User: The target is a type II toxin-antitoxin system RelE/ParE family toxin from Pseudomonadota.

Target sequence: MSVFKTKLFHDWQKKEDIPDKSLCSAIDEMSRGLIDANLGGGLVKKRIARPGAGKSSGFRTLLATNKNDKWFFVYGFAKNDRDNIENQEIQALKKLAAVLLGMDVIAINKLLADKELKEICKYEK

Starting nanobody, numbered sequentially: QVQLVESGGGLVQAGGSLRLSCAASGSISILYEMGWYRQAPGKQRELVAAILAGLVTNYADSVKGRFTLSRDNAKNTVYLQMNSLKPEDTAVYYCNVRFFRSYWGQGTQVTVSS

Predicted starting complex, target first:
Amino acid sequence: MSVFKTKLFHDWQKKEDIPDKSLCSAIDEMSRGLIDANLGGGLVKKRIARPGAGKSSGFRTLLATNKNDKWFFVYGFAKNDRDNIENQEIQALKKLAAVLLGMDVIAINKLLADKELKEICKYEK
Amino acid sequence: QVQLVESGGGLVQAGGSLRLSCAASGSISILYEMGWYRQAPGKQRELVAAILAGLVTNYADSVKGRFTLSRDNAKNTVYLQMNSLKPEDTAVYYCNVRFFRSYWGQGTQVTVSS
Repeated sequence: MSVFKTKLFHDWQKKEDIPDKSLCSAIDEMSRGLIDANLGGGLVKKRIARPGAGKSSGFRTLLATNKNDKWFFVYGFAKNDRDNIENQEIQALKKLAAVLLGMDVIAINKLLADKELKEICKYEK
Repeated sequence: QVQLVESGGGLVQAGGSLRLSCAASGSISILYEMGWYRQAPGKQRELVAAILAGLVTNYADSVKGRFTLSRDNAKNTVYLQMNSLKPEDTAVYYCNVRFFRSYWGQGTQVTVSS
């Protein structure tokens, strides 16, 4: 199972101070079928709780996935910053999801080398 | 805020070639589709070529086989190699970067004389 995040997602994640282990826990939950919304076209939505949450709402993440061995975090937002994602934004993310899920190993390795993707949730190889 | 710097336009004879360049400043990623649109006098702006994820390109039918779009992800720069130019390719060419919203360059004139 391979889990990736885009550079844009990584930059947002760092700004929001979200640890990778929260993302990896979400992947484990989603691999067991705990997905908050299936948006079609390989795009899914998953909530991530804030660490130490008081009155703040959690985070919403959007992933491209075949719900098996490929998972790409592509977008995220805090509930405090926006309530929902617009349909035209969903369509843009679905277009991207189709490209990401269609990639072979050579294309994935190119994006890793270009630092447009980062692999996470690795234990031992 | 994304800023776009275009270069490479000019005057060329039919059958000639030009290479357009567009460098994007700011924080962008593979989520951003990058490419070129063009607008001839009295016509609507139309897609010429766009690339998503640095991998998948779409071309207008009128330019397929003559134009090649490429992207250097490290430099956030796209290049449009325009070969076998025709007078019908005469237009202002605009760089576009798009994710949820579009950012446009100032445009560069391409003029193809017969």

Advisor: Every structure and outcome here reflects a computed view of the interface rather than a laboratory measurement.

User: What happens with p.Ser27Gly and p.Leu55Ile in the binder?

Advisor: Predicted affinity is about unchanged, so the starting design remains the parent, the best so far on which each mutant is built. In CDR1, Gly27 gives up serine's faint contact with target Lys7 and Asp11. In CDR2, Ile55 keeps target Met103 but loses Ala107, while binder Ala53 picks up target Val99.

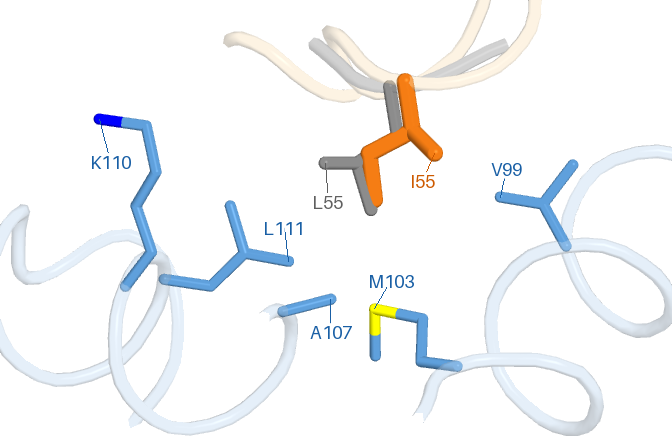
Replacement p.Leu55Ile, with the old side chain gray, the new one orange, and target residues including Met103 and Ala107 blue. Only one of the repeated predictions is pictured each time, with dashes for its possible hydrogen bonds; the text counts only contacts that most of the models share.

User: What about p.Tyr32Ser?

Advisor: The modelled interaction gets weaker, so tyrosine stays. Neither side chain contacts the target steadily, yet binder Ile30 loses target Leu111 and its backbone hydrogen bond to Glu116, and binder Leu55 loses target Ala107. The ring may support the shape of CDR1.

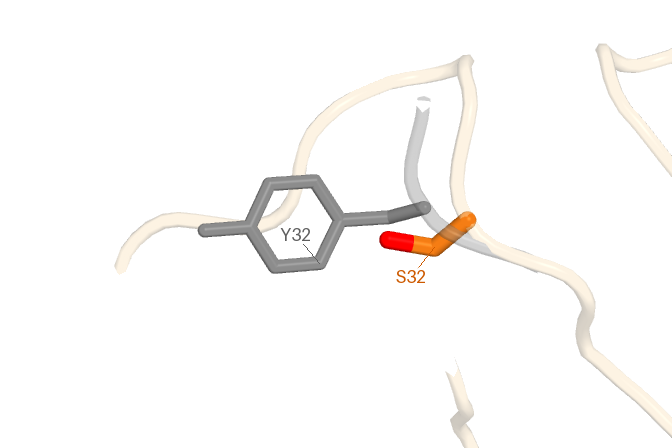
Replacement p.Tyr32Ser, with no target residue near enough to draw.

User: And p.Gly54Leu?

Advisor: Predicted affinity rises, and this mutant becomes the parent. Glycine has no steady contact, whereas Leu54 reaches from CDR2 to target Ala107, Lys110 and Leu111, probably burying nonpolar surface. Nearby, binder Leu55 trades target Met103 and Ala107 for Val99, which binder Val56 releases.

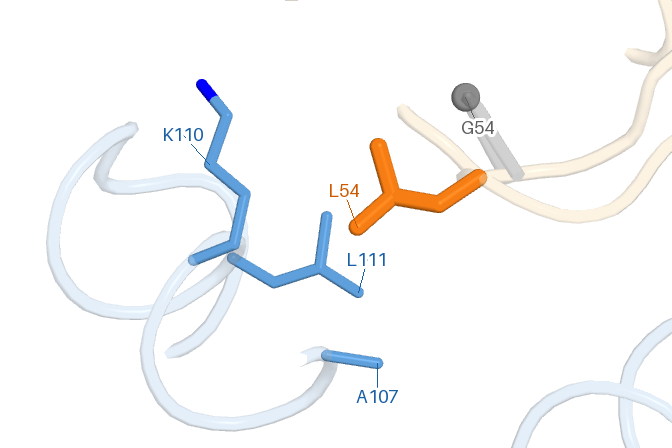
Replacement p.Gly54Leu beside target Ala107, Lys110 and Leu111.

User: How do p.Ile30Val and p.Leu52Phe fare together?

Advisor: They underperform in silico and are dropped. The shorter Val30 still touches target Glu116 but loses its backbone hydrogen bond there, along with target Leu111 and Leu117. Phe52 meets the same helix residues as leucine, target Lys95, Leu96 and Val99. Thinner CDR1 packing is a plausible cause, though neither replacement is isolated.

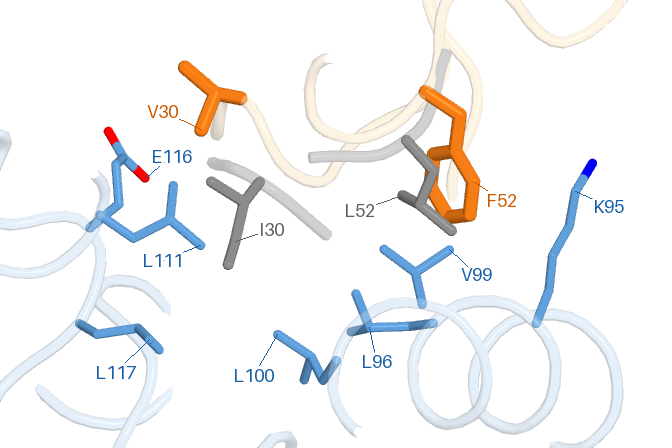
Replacements p.Ile30Val and p.Leu52Phe with target Lys95, Leu96, Val99, Leu111, Glu116 and Leu117.

User: What of p.Ser29Arg with p.Leu52Tyr?

Advisor: Predicted affinity falls sharply, and the parent stands. Where serine grazes target Leu8 and Glu116, Arg29 lies against target Lys7 and forms a salt bridge with Asp11. Tyr52 keeps leucine's partners, but binder Leu54 loses target Leu111 and binder Leu55 loses target Val99. The bulkier ring may disturb CDR2, although the arginine could also contribute.

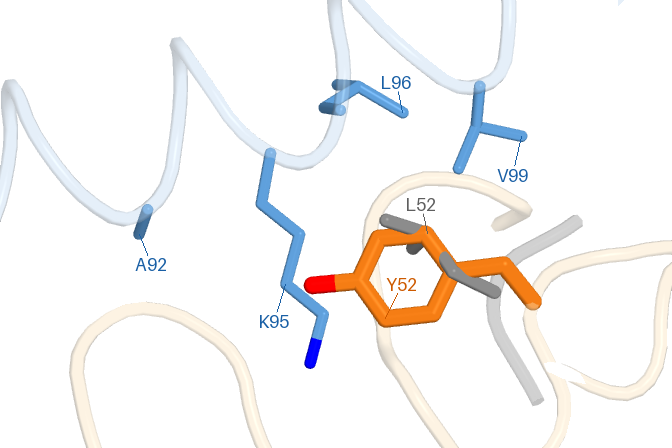
Replacement p.Leu52Tyr against target Ala92, Lys95, Leu96 and Val99.

User: And p.Leu52Lys with p.Phe99Tyr?

Advisor: The pair is computed to be strongly unfavorable and is discarded. In the parent, Leu52 rests on the target helix and CDR3's Phe99 on target Leu8 and Leu93. The mutant cannot be placed reliably, so its contacts are unknown. A positive charge beside target Lys95 and its nonpolar neighbors is one possible problem.

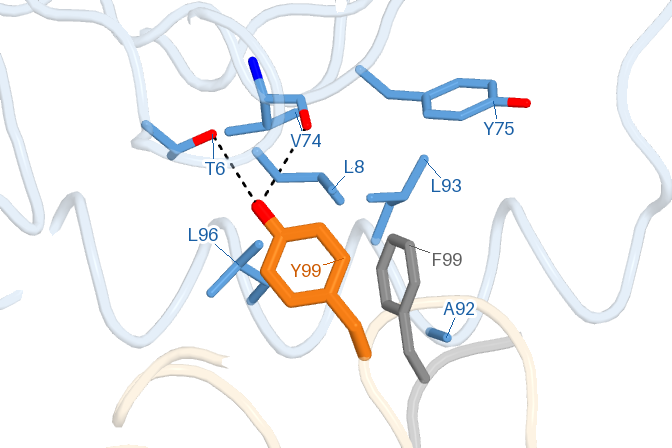
Replacement p.Phe99Tyr with target residues including Thr6, Leu8, Val74 and Leu93.

User: What does p.Glu33Ser do?

Advisor: It is predicted to be harmful, so glutamate stays. Binder Glu33 forms a salt bridge with target Lys95, while the short, neutral serine makes no lasting contact. Losing that charge pair probably explains the cost.

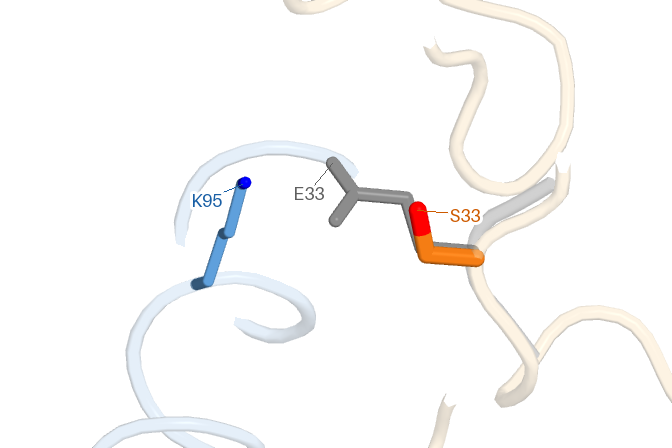
Replacement p.Glu33Ser near target Lys95.

User: How about p.Thr57Asp?

Advisor: The modelled interaction weakens, and threonine is retained. Binder Thr57 only brushes target Lys95 and Val99, and aspartate finds no steady partner despite the lysine's opposite charge. The contacts do not readily explain the decline.

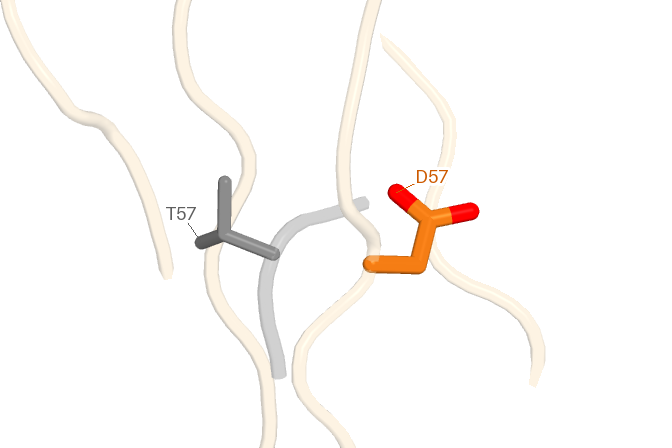
Replacement p.Thr57Asp, with the parent laid onto the new pose and no target residue close enough to draw.

User: And p.Ser29Gly?

Advisor: It is predicted to be harmless, but is not carried forward. Gly29 keeps a marginal contact with target Glu116 and loses the one with Leu8, while binder Leu31 and Asn73 gain target Thr6 and Glu116, respectively. The serine side chain seems to contribute little in this parent.

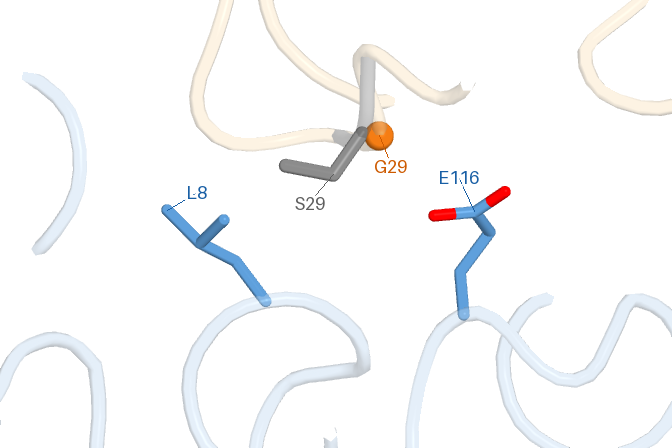
Replacement p.Ser29Gly near target Leu8 and Glu116.

User: What comes of p.Phe99Leu plus p.Phe100Lys?

Advisor: This mutant badly underperforms in silico and is set aside. The parent's Phe99 covers target Leu8 and Leu93, and its Phe100 covers target Tyr75, Glu89, Ala92 and Leu93. No trustworthy arrangement emerges for the mutant. Removing both rings while adding a charge may suit this largely nonpolar patch poorly.

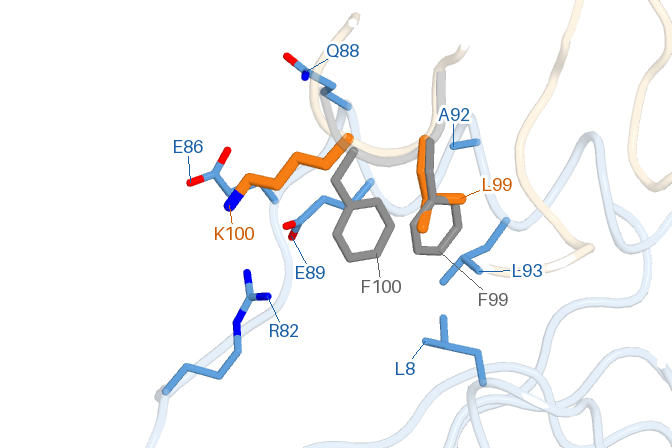
Replacements p.Phe99Leu and p.Phe100Lys laid onto the parent's pose, near target Leu8, Glu89, Ala92 and Leu93.

User: What about p.Leu55Phe?

Advisor: Predicted affinity holds about level, so leucine remains. Binder Phe55 keeps target Val99 and adds Met103, but the extra nonpolar contact brings no evident benefit.

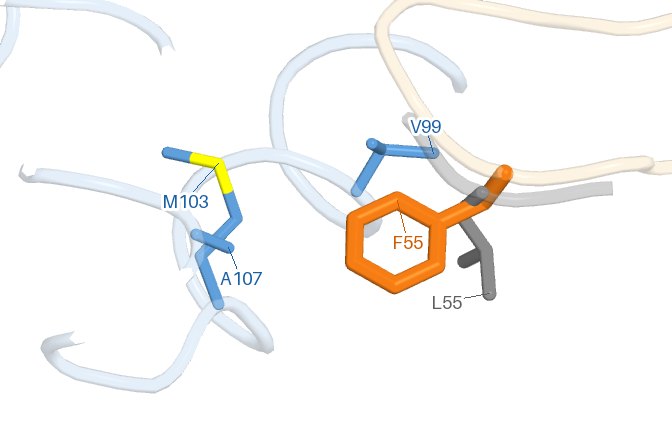
Replacement p.Leu55Phe beside target Val99, Met103 and Ala107.

User: And p.Thr57Ile with p.Phe99Tyr?

Advisor: Together they are computed to be neutral, leaving the parent in place. Ile57, like threonine, only skims target Lys95 and Val99. Tyr99 keeps target Leu8 and Leu93, adds Val74 and Leu96, and hydrogen bonds to Thr6 and the Val74 backbone.

The binder also shifts. Its Ser29 replaces Ile30 in hydrogen bonding to target Glu116, its Leu31 moves from target Leu8 to Thr6, its Arg98 gains target Ala92, and its Leu52 leaves target Lys95. Gains and losses may cancel.

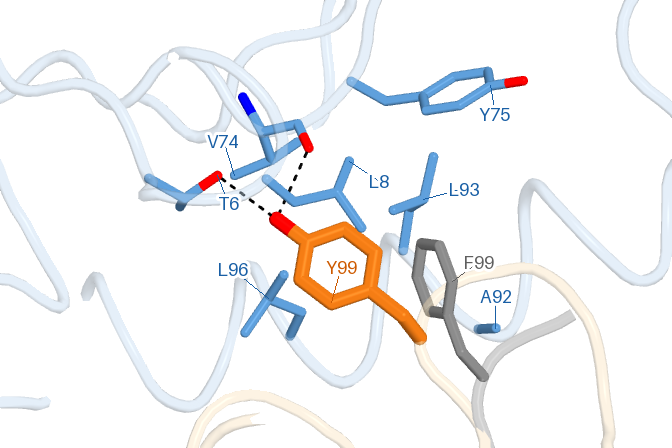
Replacement p.Phe99Tyr among target Thr6, Leu8, Val74, Leu93 and Leu96.

User: How does p.Leu55Gly with p.Phe100Ala fare?

Advisor: The modelled interaction gets much weaker, and neither is kept. Gly55 loses target Val99, while Ala100 retains target Tyr75, Glu89 and Leu93 but not Ala92. As the binder repositions, its Leu54 gains target Val99, but its Leu52 loses target Lys95 and Leu96. Glycine may loosen CDR2, though this pair cannot separate the two effects.

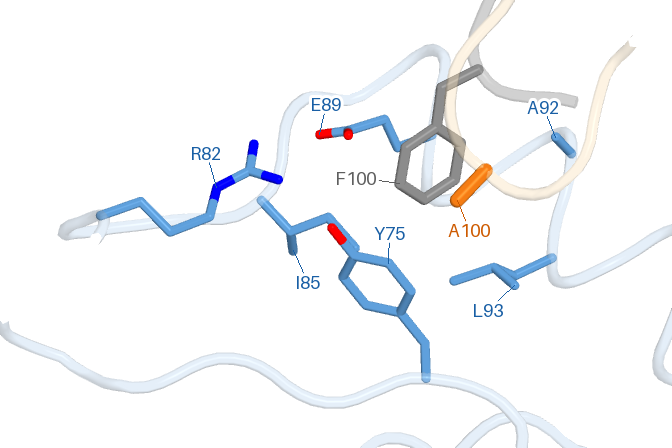
Replacement p.Phe100Ala with target residues including Tyr75, Glu89, Ala92 and Leu93.

User: What about p.Ser29Asn and p.Phe100His?

Advisor: Predicted affinity falls, so the parent is unchanged. Asn29 settles against target Leu8, but binder Ile30 loses its backbone hydrogen bond to target Glu116. His100 touches target Gln88 and Glu89, abandoning Tyr75, Ala92 and Leu93. The more polar ring may fit that nonpolar surface less well, but either replacement could be responsible.

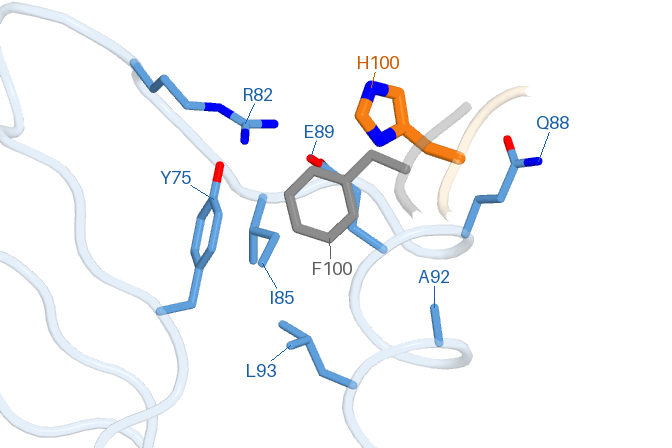
Replacement p.Phe100His near target Tyr75, Gln88, Glu89, Ala92 and Leu93.

User: And p.Leu55Tyr?

Advisor: It roughly matches the parent in silico and is not adopted. Like phenylalanine, Tyr55 adds target Met103 to the existing Val99 contact, suggesting that this position has room for a ring without needing one.

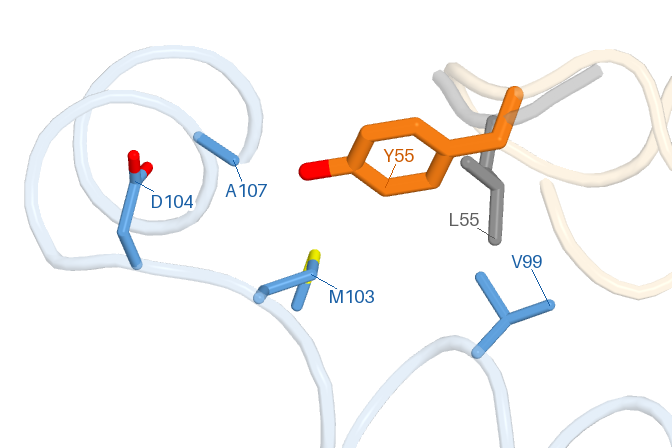
Replacement p.Leu55Tyr beside target Val99, Met103, Asp104 and Ala107.

User: What does p.Leu54Trp do?

Advisor: It is computed to be unfavorable, so leucine stays. Trp54 touches the same target residues, Ala107, Lys110 and Leu111, but contacts rearrange elsewhere. Among the changes, binder Leu55 loses target Val99, and the hydrogen bond to target Glu116 passes from binder Ile30 to Ser29. The large indole may strain the fit without reaching new partners.

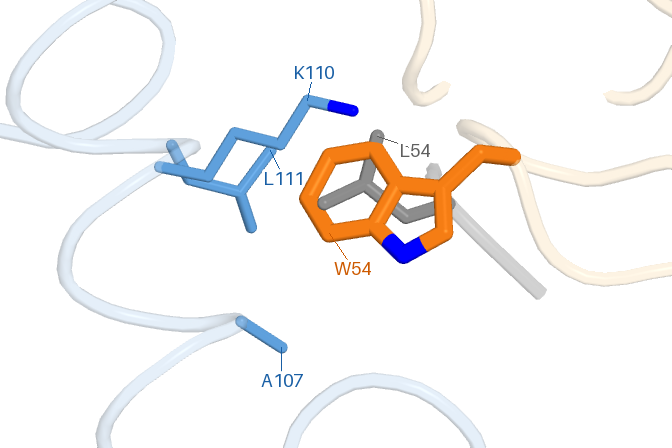
Replacement p.Leu54Trp against target Ala107, Lys110 and Leu111.

User: And p.Phe99Tyr with p.Phe100Ala?

Advisor: The modelled interaction gets stronger, and this mutant becomes the parent. Tyr99 again hydrogen bonds to target Thr6 and the Val74 backbone while nestling among Leu8, Val74, Leu93 and Leu96. Ala100 keeps target Tyr75, Glu89 and Leu93, giving up Ala92.

The binder shifts, with Ser29 taking over from Ile30 in hydrogen bonding to target Glu116. Its Leu31 moves from target Leu8 to Thr6, its Tyr32 gains target Leu8, and its Leu52 leaves target Lys95. Neither replacement yields a gain in its earlier pairings, so perhaps the small alanine lets tyrosine settle better, but neither is tested alone.

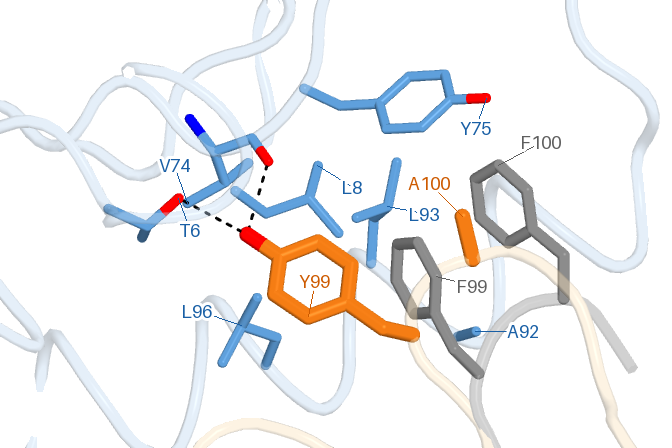
Replacements p.Phe99Tyr and p.Phe100Ala with target Thr6, Leu8, Val74, Tyr75, Leu93 and Leu96.

User: Which design is best overall?

Advisor: The one carrying p.Gly54Leu, p.Phe99Tyr and p.Phe100Ala, which far outperforms the start in silico and has a confidently predicted interface.

Its sequence is: QVQLVESGGGLVQAGGSLRLSCAASGSISILYEMGWYRQAPGKQRELVAAILALLVTNYADSVKGRFTLSRDNAKNTVYLQMNSLKPEDTAVYYCNVRYARSYWGQGTQVTVSS

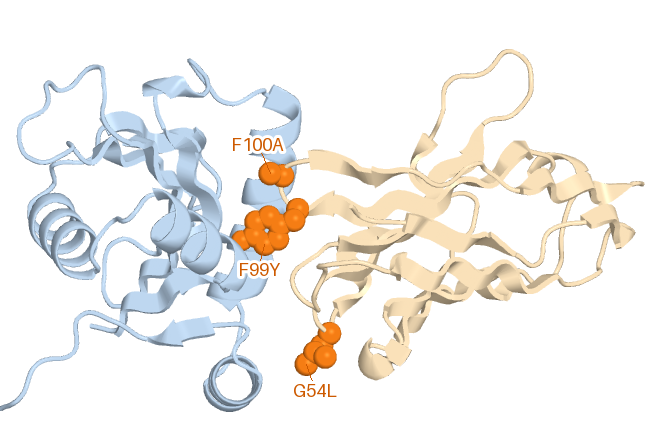
The whole final complex, with the target pale blue, the binder pale orange, and side chains that differ from the start as orange spheres.

User: What does this target want from a binder?

Advisor: The predictions favor nonpolar coverage of the target helix around Leu93, Leu96 and Val99, supported by well-placed polar groups. In CDR3, they favor Tyr99, whose hydroxyl can reach the target strands at Thr6 and Val74, together with a small Ala100. Binder Glu33 supplies a negative charge for target Lys95, and in the final model binder Arg101 pairs with target Glu89.

In CDR1, they favor keeping aromatic Tyr32 and, less certainly, aliphatic Ile30. In CDR2, they favor leucine at 52 and 54. Leu54 outperforms both glycine and tryptophan in silico, although it is not among the final model's steady contacts. Binder position 55 accepts several sizable hydrophobic or aromatic side chains.

The predictions disfavor serine at binder position 32 or 33 and aspartate at 57. On evidence from paired replacements only, they also argue against rings or lysine at 52, glycine at 55, histidine at 100, and leucine at 99 combined with lysine at 100.